Interviewer: The target is a Cof-type HAD-IIB family hydrolase from Eubacteriales: MAVKIITLDLDGTLMSPDHLTVSQENKDALRAAHEKGVKIAVATGRTLAIMGDVCTQVPQVDYIIHSNGAGVVDRKTGERLYSNLMSWDFSEKIIDFLNTKPCFYELYVDGKSYVQEDRAPYFITDVLPKEFIDALMDRMEVCTDAKAAIFGKDVEKITVYSNDSAAAKELRAYFESMTDKICFDSSLPGDGNMEMTKIGVDKGTALKGMCDVLGIDASEAMAVGDAGNDVSMLKVAGYSVAMGNGTDEVKEAAKYITLTNAESGVAAAVKKFVLGQD

The starting minibinder is: MSEKEKEIFKKVSKFFVKLFKDFLEKMKKEGKRGISKDEFYERLIEEAAKRVKEFAKEFPDEDKEAYDKIMEFVVNLMRSLLEYLLELLRNN

The two are predicted to dock like this:
């Protein structure tokens, strides 16, 4: 016995290649591990608001490391166990700059997405139908002054879009000038968006923070991932597993390589290290 | 995004709009306005997975990297709408 908690990346790892389903083999292995008292966590770039379908498919998820490690919540109680947020003072300066540019931005605060109503035309309106945009806006905290709406609150994540290529280039240059203070990534090709968190936010520091709160040593944690943003948690966890579909960087960081996500690699790793079936 | 990447995005977003409409209409015809949240999510994910599998075949190998990133992004937009879609079913 050594594994007390399993921490899983989602896309490319727990999720099938369709980005939608968790395989039956993965579900069965995680249920069996949970029945033995092993805790199950997911670690994702996703915000907390978009975890519902995964939690429906895997009701055994105990903890969520969300927003690339900006926060950790206990899924069943909603308690925030860990956070590493951009301060209000820092975020205010970013928002002031964004307000001078033709861009749409989302401010993630306390699990909610705050957006400024006059910025809607800069959202990805050239690629999304109006009814899709209207539905998305219905689920956001739409404000006349987003800075005022979040006054004094620390920020989990900022996402920025611009349908103006010159503005997008200028925004990227601005954020590249502050990589000593932020981490950022793009989920769309060609830098179609910019997503940013506080410098030092990664899955590994969140995994360690979660483990400290839970009284679990990181040497007793299993971590499974496939991409560069998983490397930090693979280096922290005592049982580090790279997916077969993972990058060379990820495979080099992990002690073990499992099958691909198309082959239920999470299940294979859980069977080997938690269930004793290989 | 490049012009090609925007074309891919438009195709993917239109695909999901049609999927949402078809799925809600199916749930209405089946008398499922009282469906639980978990069953609604499960059925929507099952339907989406089937249709995405066939839709993906429309993209040649040269577009697959962009398609995968865009599909993942739009699926996450869909995830933010799951409660909205359920409310829409229940109220209409």
């Amino acid at each position: 016995m050594a594994v007390k908690i399993i921490t899983l990346d989602l896309d490319g790892t727990l999720m099938s290649p369709d980005h939608l389903t968790v395989s039956q083999e993965n579900k069965d292995a995680l249920r069996a591990a949970h029945e033995k008292g092993v805790k199950i966590a997911v670690a994702t770039g996703r915000t907390l608001a978009i975890m519902g379908d995964v939690c429906t498919q895997v009701p055994q998820v105990d903890y969520i490391i969300h927003s690339n490690g900006a926060g950790v919540v206990d899924r069943k109680t909603g308690e925030r166990l860990y956070s590493n947020l951009m301060s209000w003072d820092f975020s205010e300066k970013i928002i002031d700059f964004l307000n001078t540019k033709p861009c749409f931005y989302e401010l993630y605060v306390d699990g909610k997405s705050y957006v400024q109503e006059d910025r809607a035309p800069y959202f990805i309106t050239d690629v999304l139908p109006k009814e899709f945009i209207d539905a998305l806006m219905d689920r956001m905290e739409v404000c006349t002054d987003a800075k005022a709406a979040i006054f004094g609150k620390d920020v989990e994540k900022i996402t920025v879009y611009s349908n103006d290529s010159a503005a997008a280039k200028e925004l990227r240059a601005y954020f590249e000038s502050m990589t000593d203070k932020i981490c950022f990534d793009s989920s769309l090709p060609g830098d179609g968006n910019m997503e940013m968190t506080k410098i030092g936010v990664d899955k590994g520091t969140a995994l360690k923070g979660m483990c400290d709160v839970l009284g679990i040593d990181a040497s007793e944690a299993m971590a499974v991932g496939d991409a560069g943003n998983d490397v930090s948690m693979l280096k922290v966890a005592g049982y580090s597993v790279a997916m077969g579909n993972g990058t060379d960087e990820v495979k080099e960081a992990a002690k073990y390589i499992t099958l691909t996500n198309a082959e239920s690699g999470v299940a294979a790793a859980v069977k080997k290290f938690v269930l004793g079936q290989d | 995004m490049s012009e090609k990447e925007k074309e891919i995005f438009k195709k993917v977003s239109k695909f999901f709009v049609k999927l949402f409409k078809d799925f809600l209409e199916k749930m209405k015809k089946e008398g499922k306005r009282g469906i639980s949240k978990d069953e609604f999510y499960e059925r929507l994910i099952e339907e989406a997975a089937k249709r995405v599998k066939e839709f993906a075949k429309e993209f040649p190998d040269e577009d697959k990297e962009a398609y995968d990133k865009i599909m993942e992004f739009v699926v996450n937009l869909m995830r933010s709408l799951l409660e909205y879609l359920l409310e829409l079913l229940r109220n209409n």

All structures, and all verdicts on whether binding improves, weakens or holds, are computed rather than measured.

What do F9L, F73V, L77N and R79W do to the binder?

Designer: They are expected to hurt. Binder positions 9, 73 and 77 lose hydrophobic contacts, including those with the target's Ile124 and Phe132. Trp79 hydrogen-bonds to the target's Asp53 but cannot reproduce arginine's salt bridge. Either loss could matter.

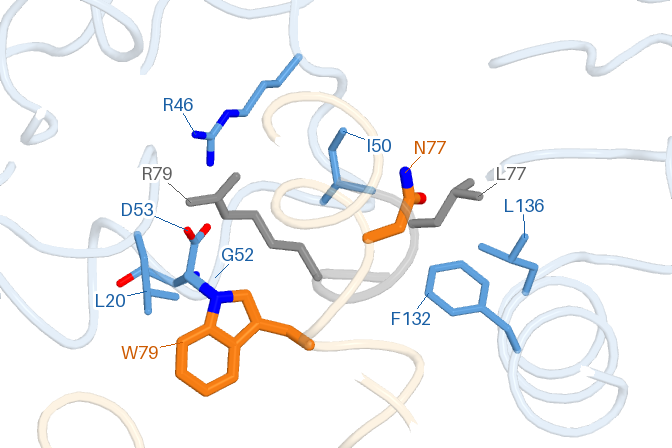
R79W and L77N near target Asp53 and Phe132, with old side chains gray, new ones orange and target residues blue. Dashes in these pictures mark polar contacts in a single prediction; the discussion ignores those that don't recur across predictions.

Interviewer: What about D38M, E72I, F73I and Y84I?

Designer: This mutant is expected to hurt badly. Met38 gives up a hydrogen bond to the target's Thr56, while the isoleucines in binder helix 3 lose target Asp11, Ile124, Tyr161 and Asp138. The damage may be cumulative.

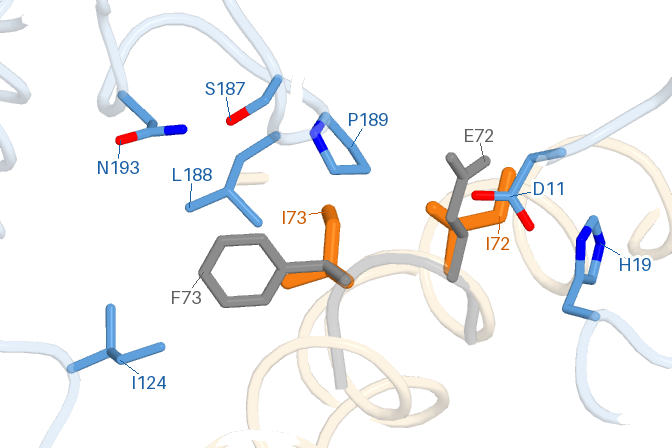
F73I and E72I near target His19, Ile124 and Leu188.

Interviewer: And K6R, F9L, S13G and E72G?

Designer: I expect them to hurt. Arg6 keeps the salt bridge to the target's Asp126, but Leu9 reaches less surface, Gly13 loses serine's hydrogen bond to the target's Val127 backbone, and Gly72 hardly meets the target. Glycines may also destabilize the helices.

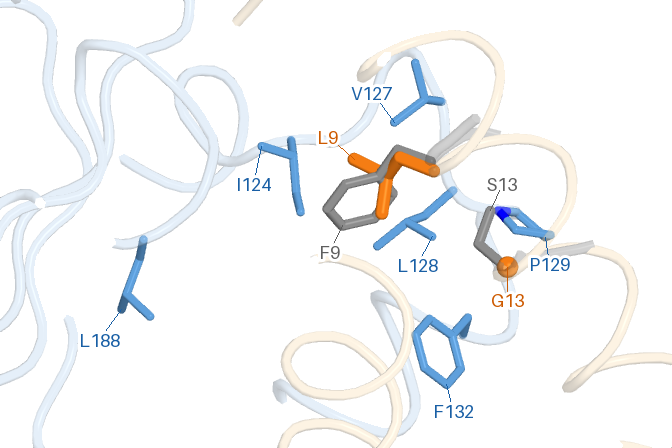
F9L and S13G near target Val127 and Leu128.

Interviewer: How do E5D, F9L, D22E and N76D fare?

Designer: Little change is expected. Asp5 stays against the target's Pro189, and position 22 has no stable contact either way. Asp76 gains a salt bridge to target Arg46, though near the negative Asp11. That might offset Leu9's lost contacts with target Ile124 and Leu188.

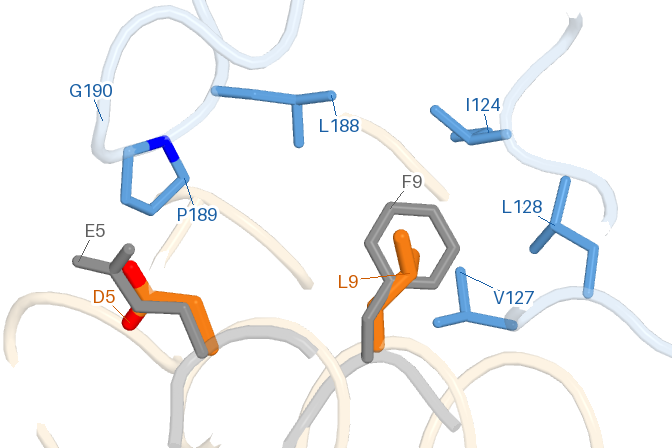
F9L and E5D near target Val127, Leu128 and Pro189.

Interviewer: What happens with E42L, K69Q, M71L and S80L?

Designer: These are expected to help, and this mutant becomes the current lead. Three positions that had little or no contact now engage the target: Leu42 at Thr56 and Gln57, Leu71 at His19, and Leu80 at Ile50 and Leu136. Gln69 extends from target Pro189 to Ser187 and Leu188. Burying more surface probably contributes, though no replacement can be credited alone.

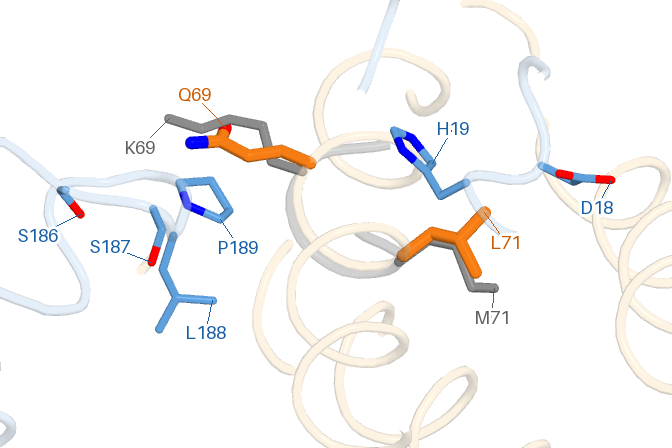
K69Q and M71L near target His19 and Ser187 to Pro189.

Interviewer: On that lead, what about E5L, K6R, F16Y and A48D?

Designer: They are expected to hurt severely. Asp48 puts a charge against the target's hydrophobic Leu20, a plausible cost. Leu5 keeps target Pro189, Arg6 keeps its salt bridge but leaves target Val127, and Tyr16 grazes target Leu20 instead of Phe132.

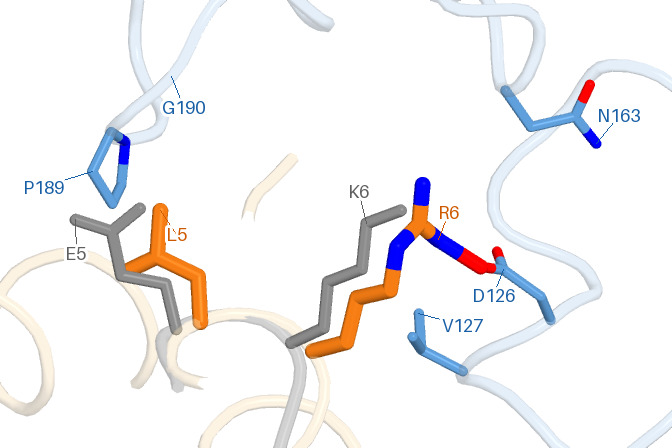
K6R and E5L near target Asp126, Val127 and Pro189.

Interviewer: And F9S, F16W, Y41F and E72Y?

Designer: The combination is expected to hurt a great deal. Phe41 and Tyr72 keep their target neighbours, and Trp16 reaches target Leu20. But small, polar Ser9 all but abandons the target's Ile124, Val127, Leu128 and Leu188, making it my main suspect.

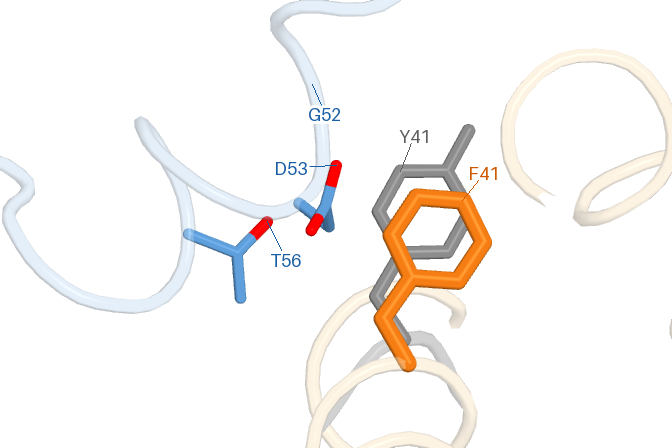
Y41F near target Gly52, Asp53 and Thr56.

Interviewer: What do V17L, A49L, L71I and F73I do?

Designer: I expect them to hurt greatly. Leu17 loses the target's Glu131 and Phe132, Ile71 slips from His19, and Ile73 trades Ile124, Tyr161 and Leu188 for Pro189. Leu49 gains only target Asp18. Shape seems to matter even among hydrophobic side chains.

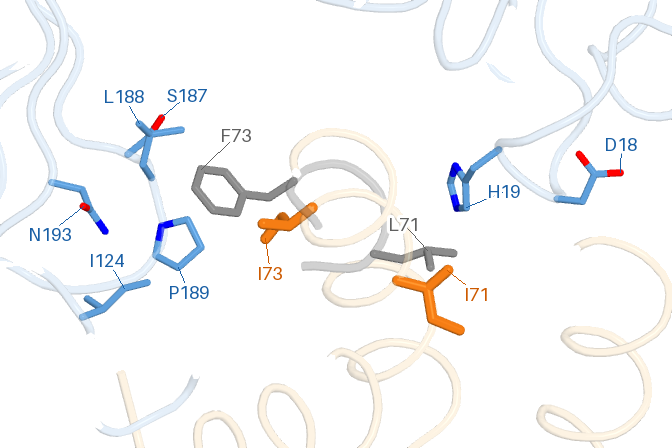
F73I and L71I near target His19, Leu188 and Pro189.

Interviewer: What about F9L with K10R?

Designer: Binding is expected to hold steady. Leu9 retains only the target's Val127 and Leu128, while Arg10 adds a hydrogen bond to the target's Asp126 backbone. A smaller hydrophobic residue at position 9 appears tolerable here.

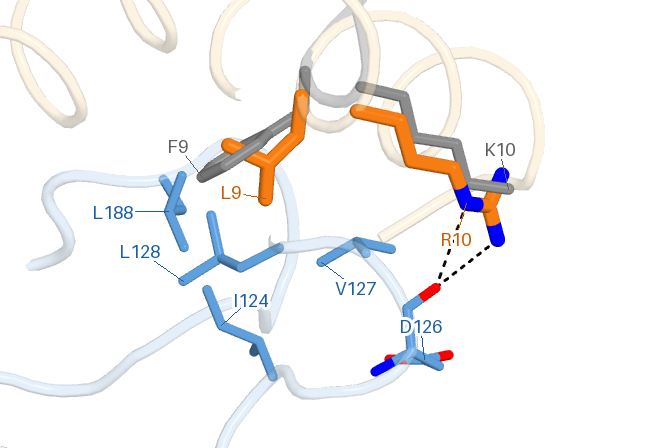
F9L and K10R near target Asp126, Val127 and Leu128.

Interviewer: And S13A, L42E, Q69K and E72K?

Designer: This set is expected to hurt. Ala13 cannot hydrogen-bond to the target's Val127, Glu42 lets go of Thr56 and Gln57, and Lys69 loses Ser187. Lys72 removes a like-charge pairing with target Asp11, but any benefit seems outweighed.

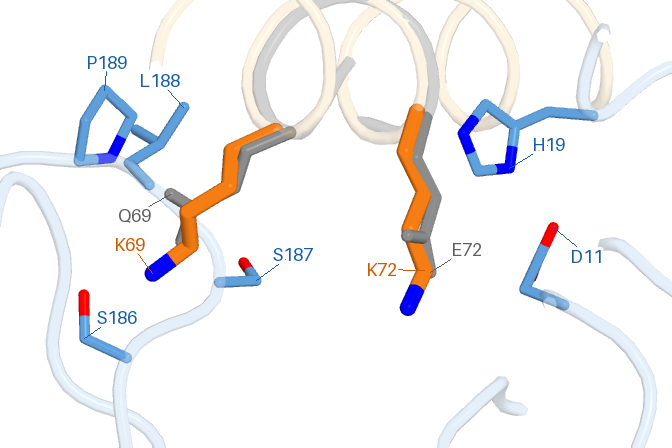
Q69K and E72K near target Asp11, His19 and Pro189.

Interviewer: How about E5S, L71Y, F73N and L80H?

Designer: No real difference is expected. Ser5 leaves the target's Pro189 and Asn73 keeps only Leu188, while His80 preserves contact with Ile50 and Leu136. Tyr71 adds a hydrogen bond to the target's Asp18 backbone, perhaps compensating. So the binder's Phe73 seems replaceable.

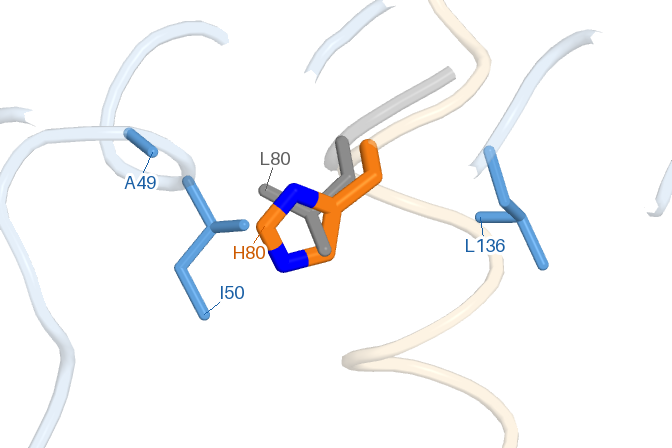
L80H near target Ala49, Ile50 and Leu136.

Interviewer: What comes of I45V and N76D?

Designer: The pair is expected to help, and it joins the current lead. Val45 keeps the target's Leu20, Thr21 and Asp53 with a smaller side chain. Asp76 exchanges contact with target Ile50 for a salt bridge to Arg46, despite nearby Asp11. That bridge is a plausible reason, although N76D also appears in an earlier neutral mutant and is never isolated.

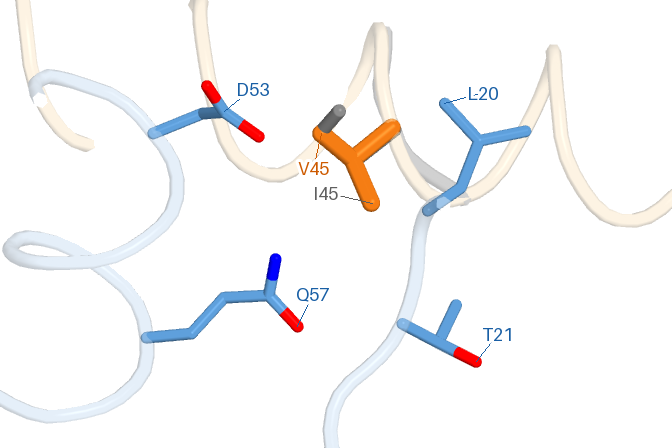
I45V near target Leu20, Thr21 and Asp53.

Interviewer: From there, what about K10A, I70F, L77I and L82M?

Designer: They are expected to hurt. Phe70 gains the target's Leu188 and Met82 stays on Asp53, but Ala10 nearly loses Val127 and Ile77 loses Leu128. Thinner coverage of that target loop may be responsible.

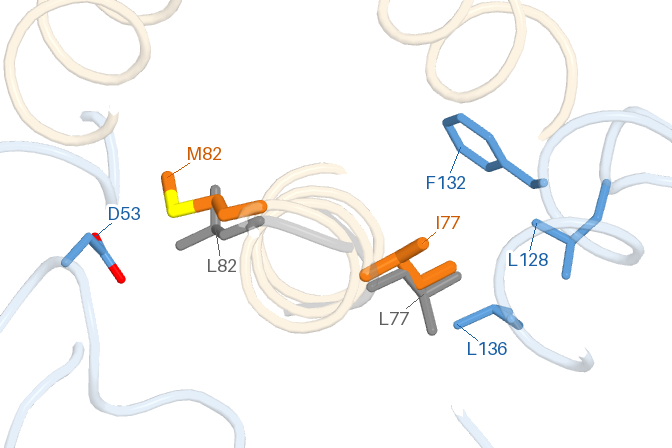
L77I and L82M near target Asp53, Leu128 and Phe132.

Interviewer: And F9L, K10R, A49E and R79E?

Designer: I expect this mutant to hurt heavily. Glu79 turns a salt bridge with the target's Asp53 into a like-charge pairing and loses the hydrogen bond to the His19 backbone. Binder Glu49 sits near the target's negative Asp18. Since F9L with K10R is neutral on the previous lead, the glutamates are the likelier cause.

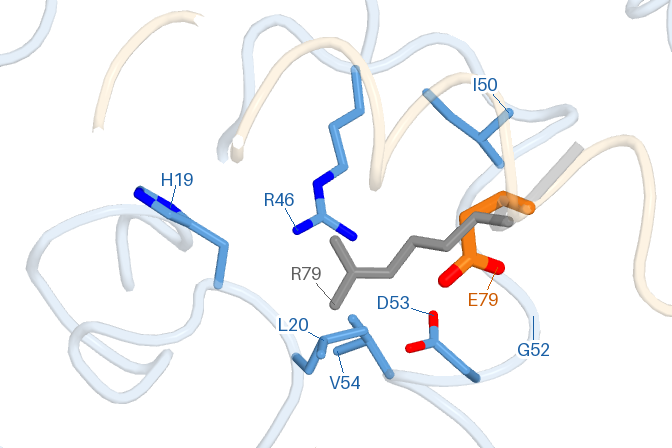
R79E near target His19, Arg46 and Asp53.

Interviewer: What about S13A with F16Y?

Designer: Both together are expected to hurt. Ala13 again loses the hydrogen bond to the target's Val127, along with contact to Phe132, and Tyr16 only brushes target Leu20. Serine seems to suit position 13, though that bond also disappears in an earlier neutral mutant, so it may not be the whole explanation.

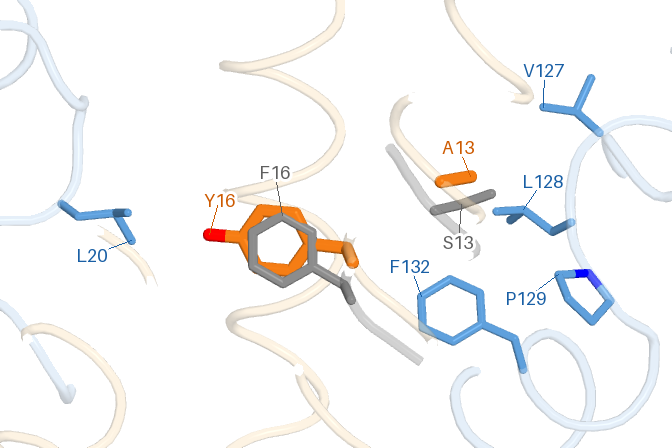
S13A and F16Y near target Leu20, Val127 and Phe132.

Interviewer: How do K6R and K10R fare?

Designer: They are expected to be neutral. Arg6 preserves the salt bridge to the target's Asp126, Arg10 adds a bond to its backbone, and both rest on target Val127. Either long, positive side chain appears to serve.

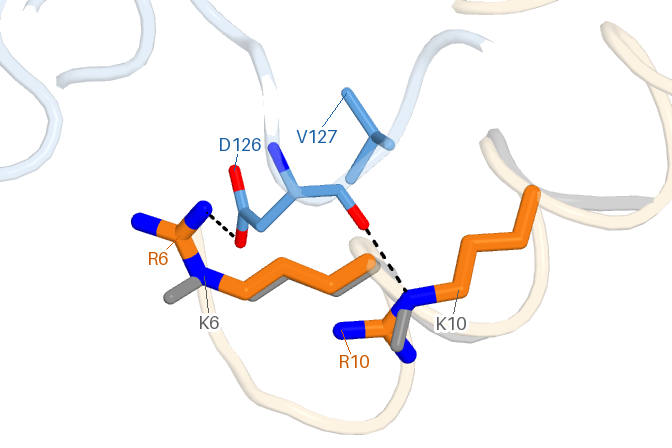
K6R and K10R near target Asp126 and Val127.

Interviewer: And F73L, L81M, E83Q and Y84H?

Designer: The expectation is essentially no change. Leu73 shifts from the target's Tyr161 and Leu188 to Pro189, and Met81 loses Leu136. Gln83 and His84 give up target Arg139, while His84 hydrogen-bonds to Asp138. The contacts don't clearly explain why these losses are tolerated.

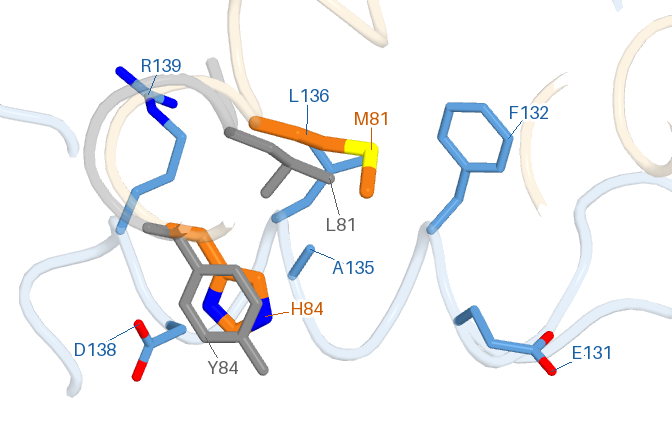
L81M and Y84H near target Phe132, Asp138 and Arg139.

Interviewer: Which design comes out best overall?

Designer: The current lead, carrying E42L, I45V, K69Q, M71L, N76D and S80L, is predicted to bind better than the start: MSEKEKEIFKKVSKFFVKLFKDFLEKMKKEGKRGISKDEFYLRLVEEAAKRVKEFAKEFPDEDKEAYDQILEFVVDLMRLLLEYLLELLRNN

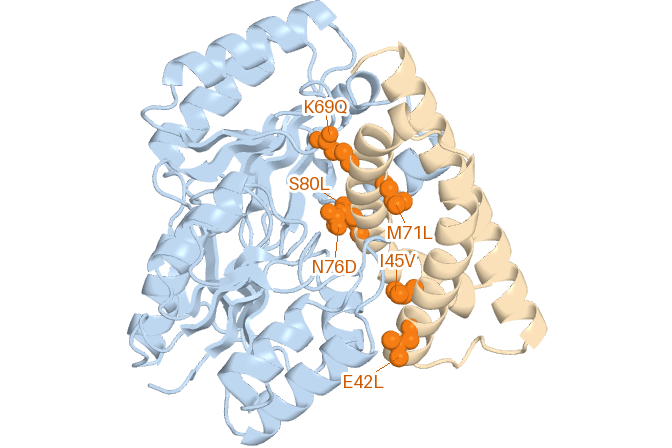
The final complex, with the target pale blue, the binder pale orange and side chains that differ from the start as orange spheres.

Interviewer: What does this target want from a binder?

Designer: The predictions favor broad hydrophobic coverage with well-placed charges, though grouped replacements leave individual roles uncertain. Binder positions 9, 17 and 77 cover the target's surface from Ile124 to Leu136, apparently best with phenylalanine or leucine at 9, valine at 17 and leucine at 77. Ser13 bonds to that loop, beside lysine or arginine at 6 and 10. Leucines at 42, 71 and 80, with Gln69, widen the interface, while Val45 and Ala48 meet target Leu20. Arg79 pairs with target Asp53, and Asp76 with target Arg46.

They disfavor mutants with acidic residues at binder positions 48, 49 or 79, serine at 9, glycine or alanine at 13, or larger aromatics at 16. Every mutant replacing Glu72 also fares worse, as do those with valine or isoleucine at 73, where leucine and asparagine appear tolerated.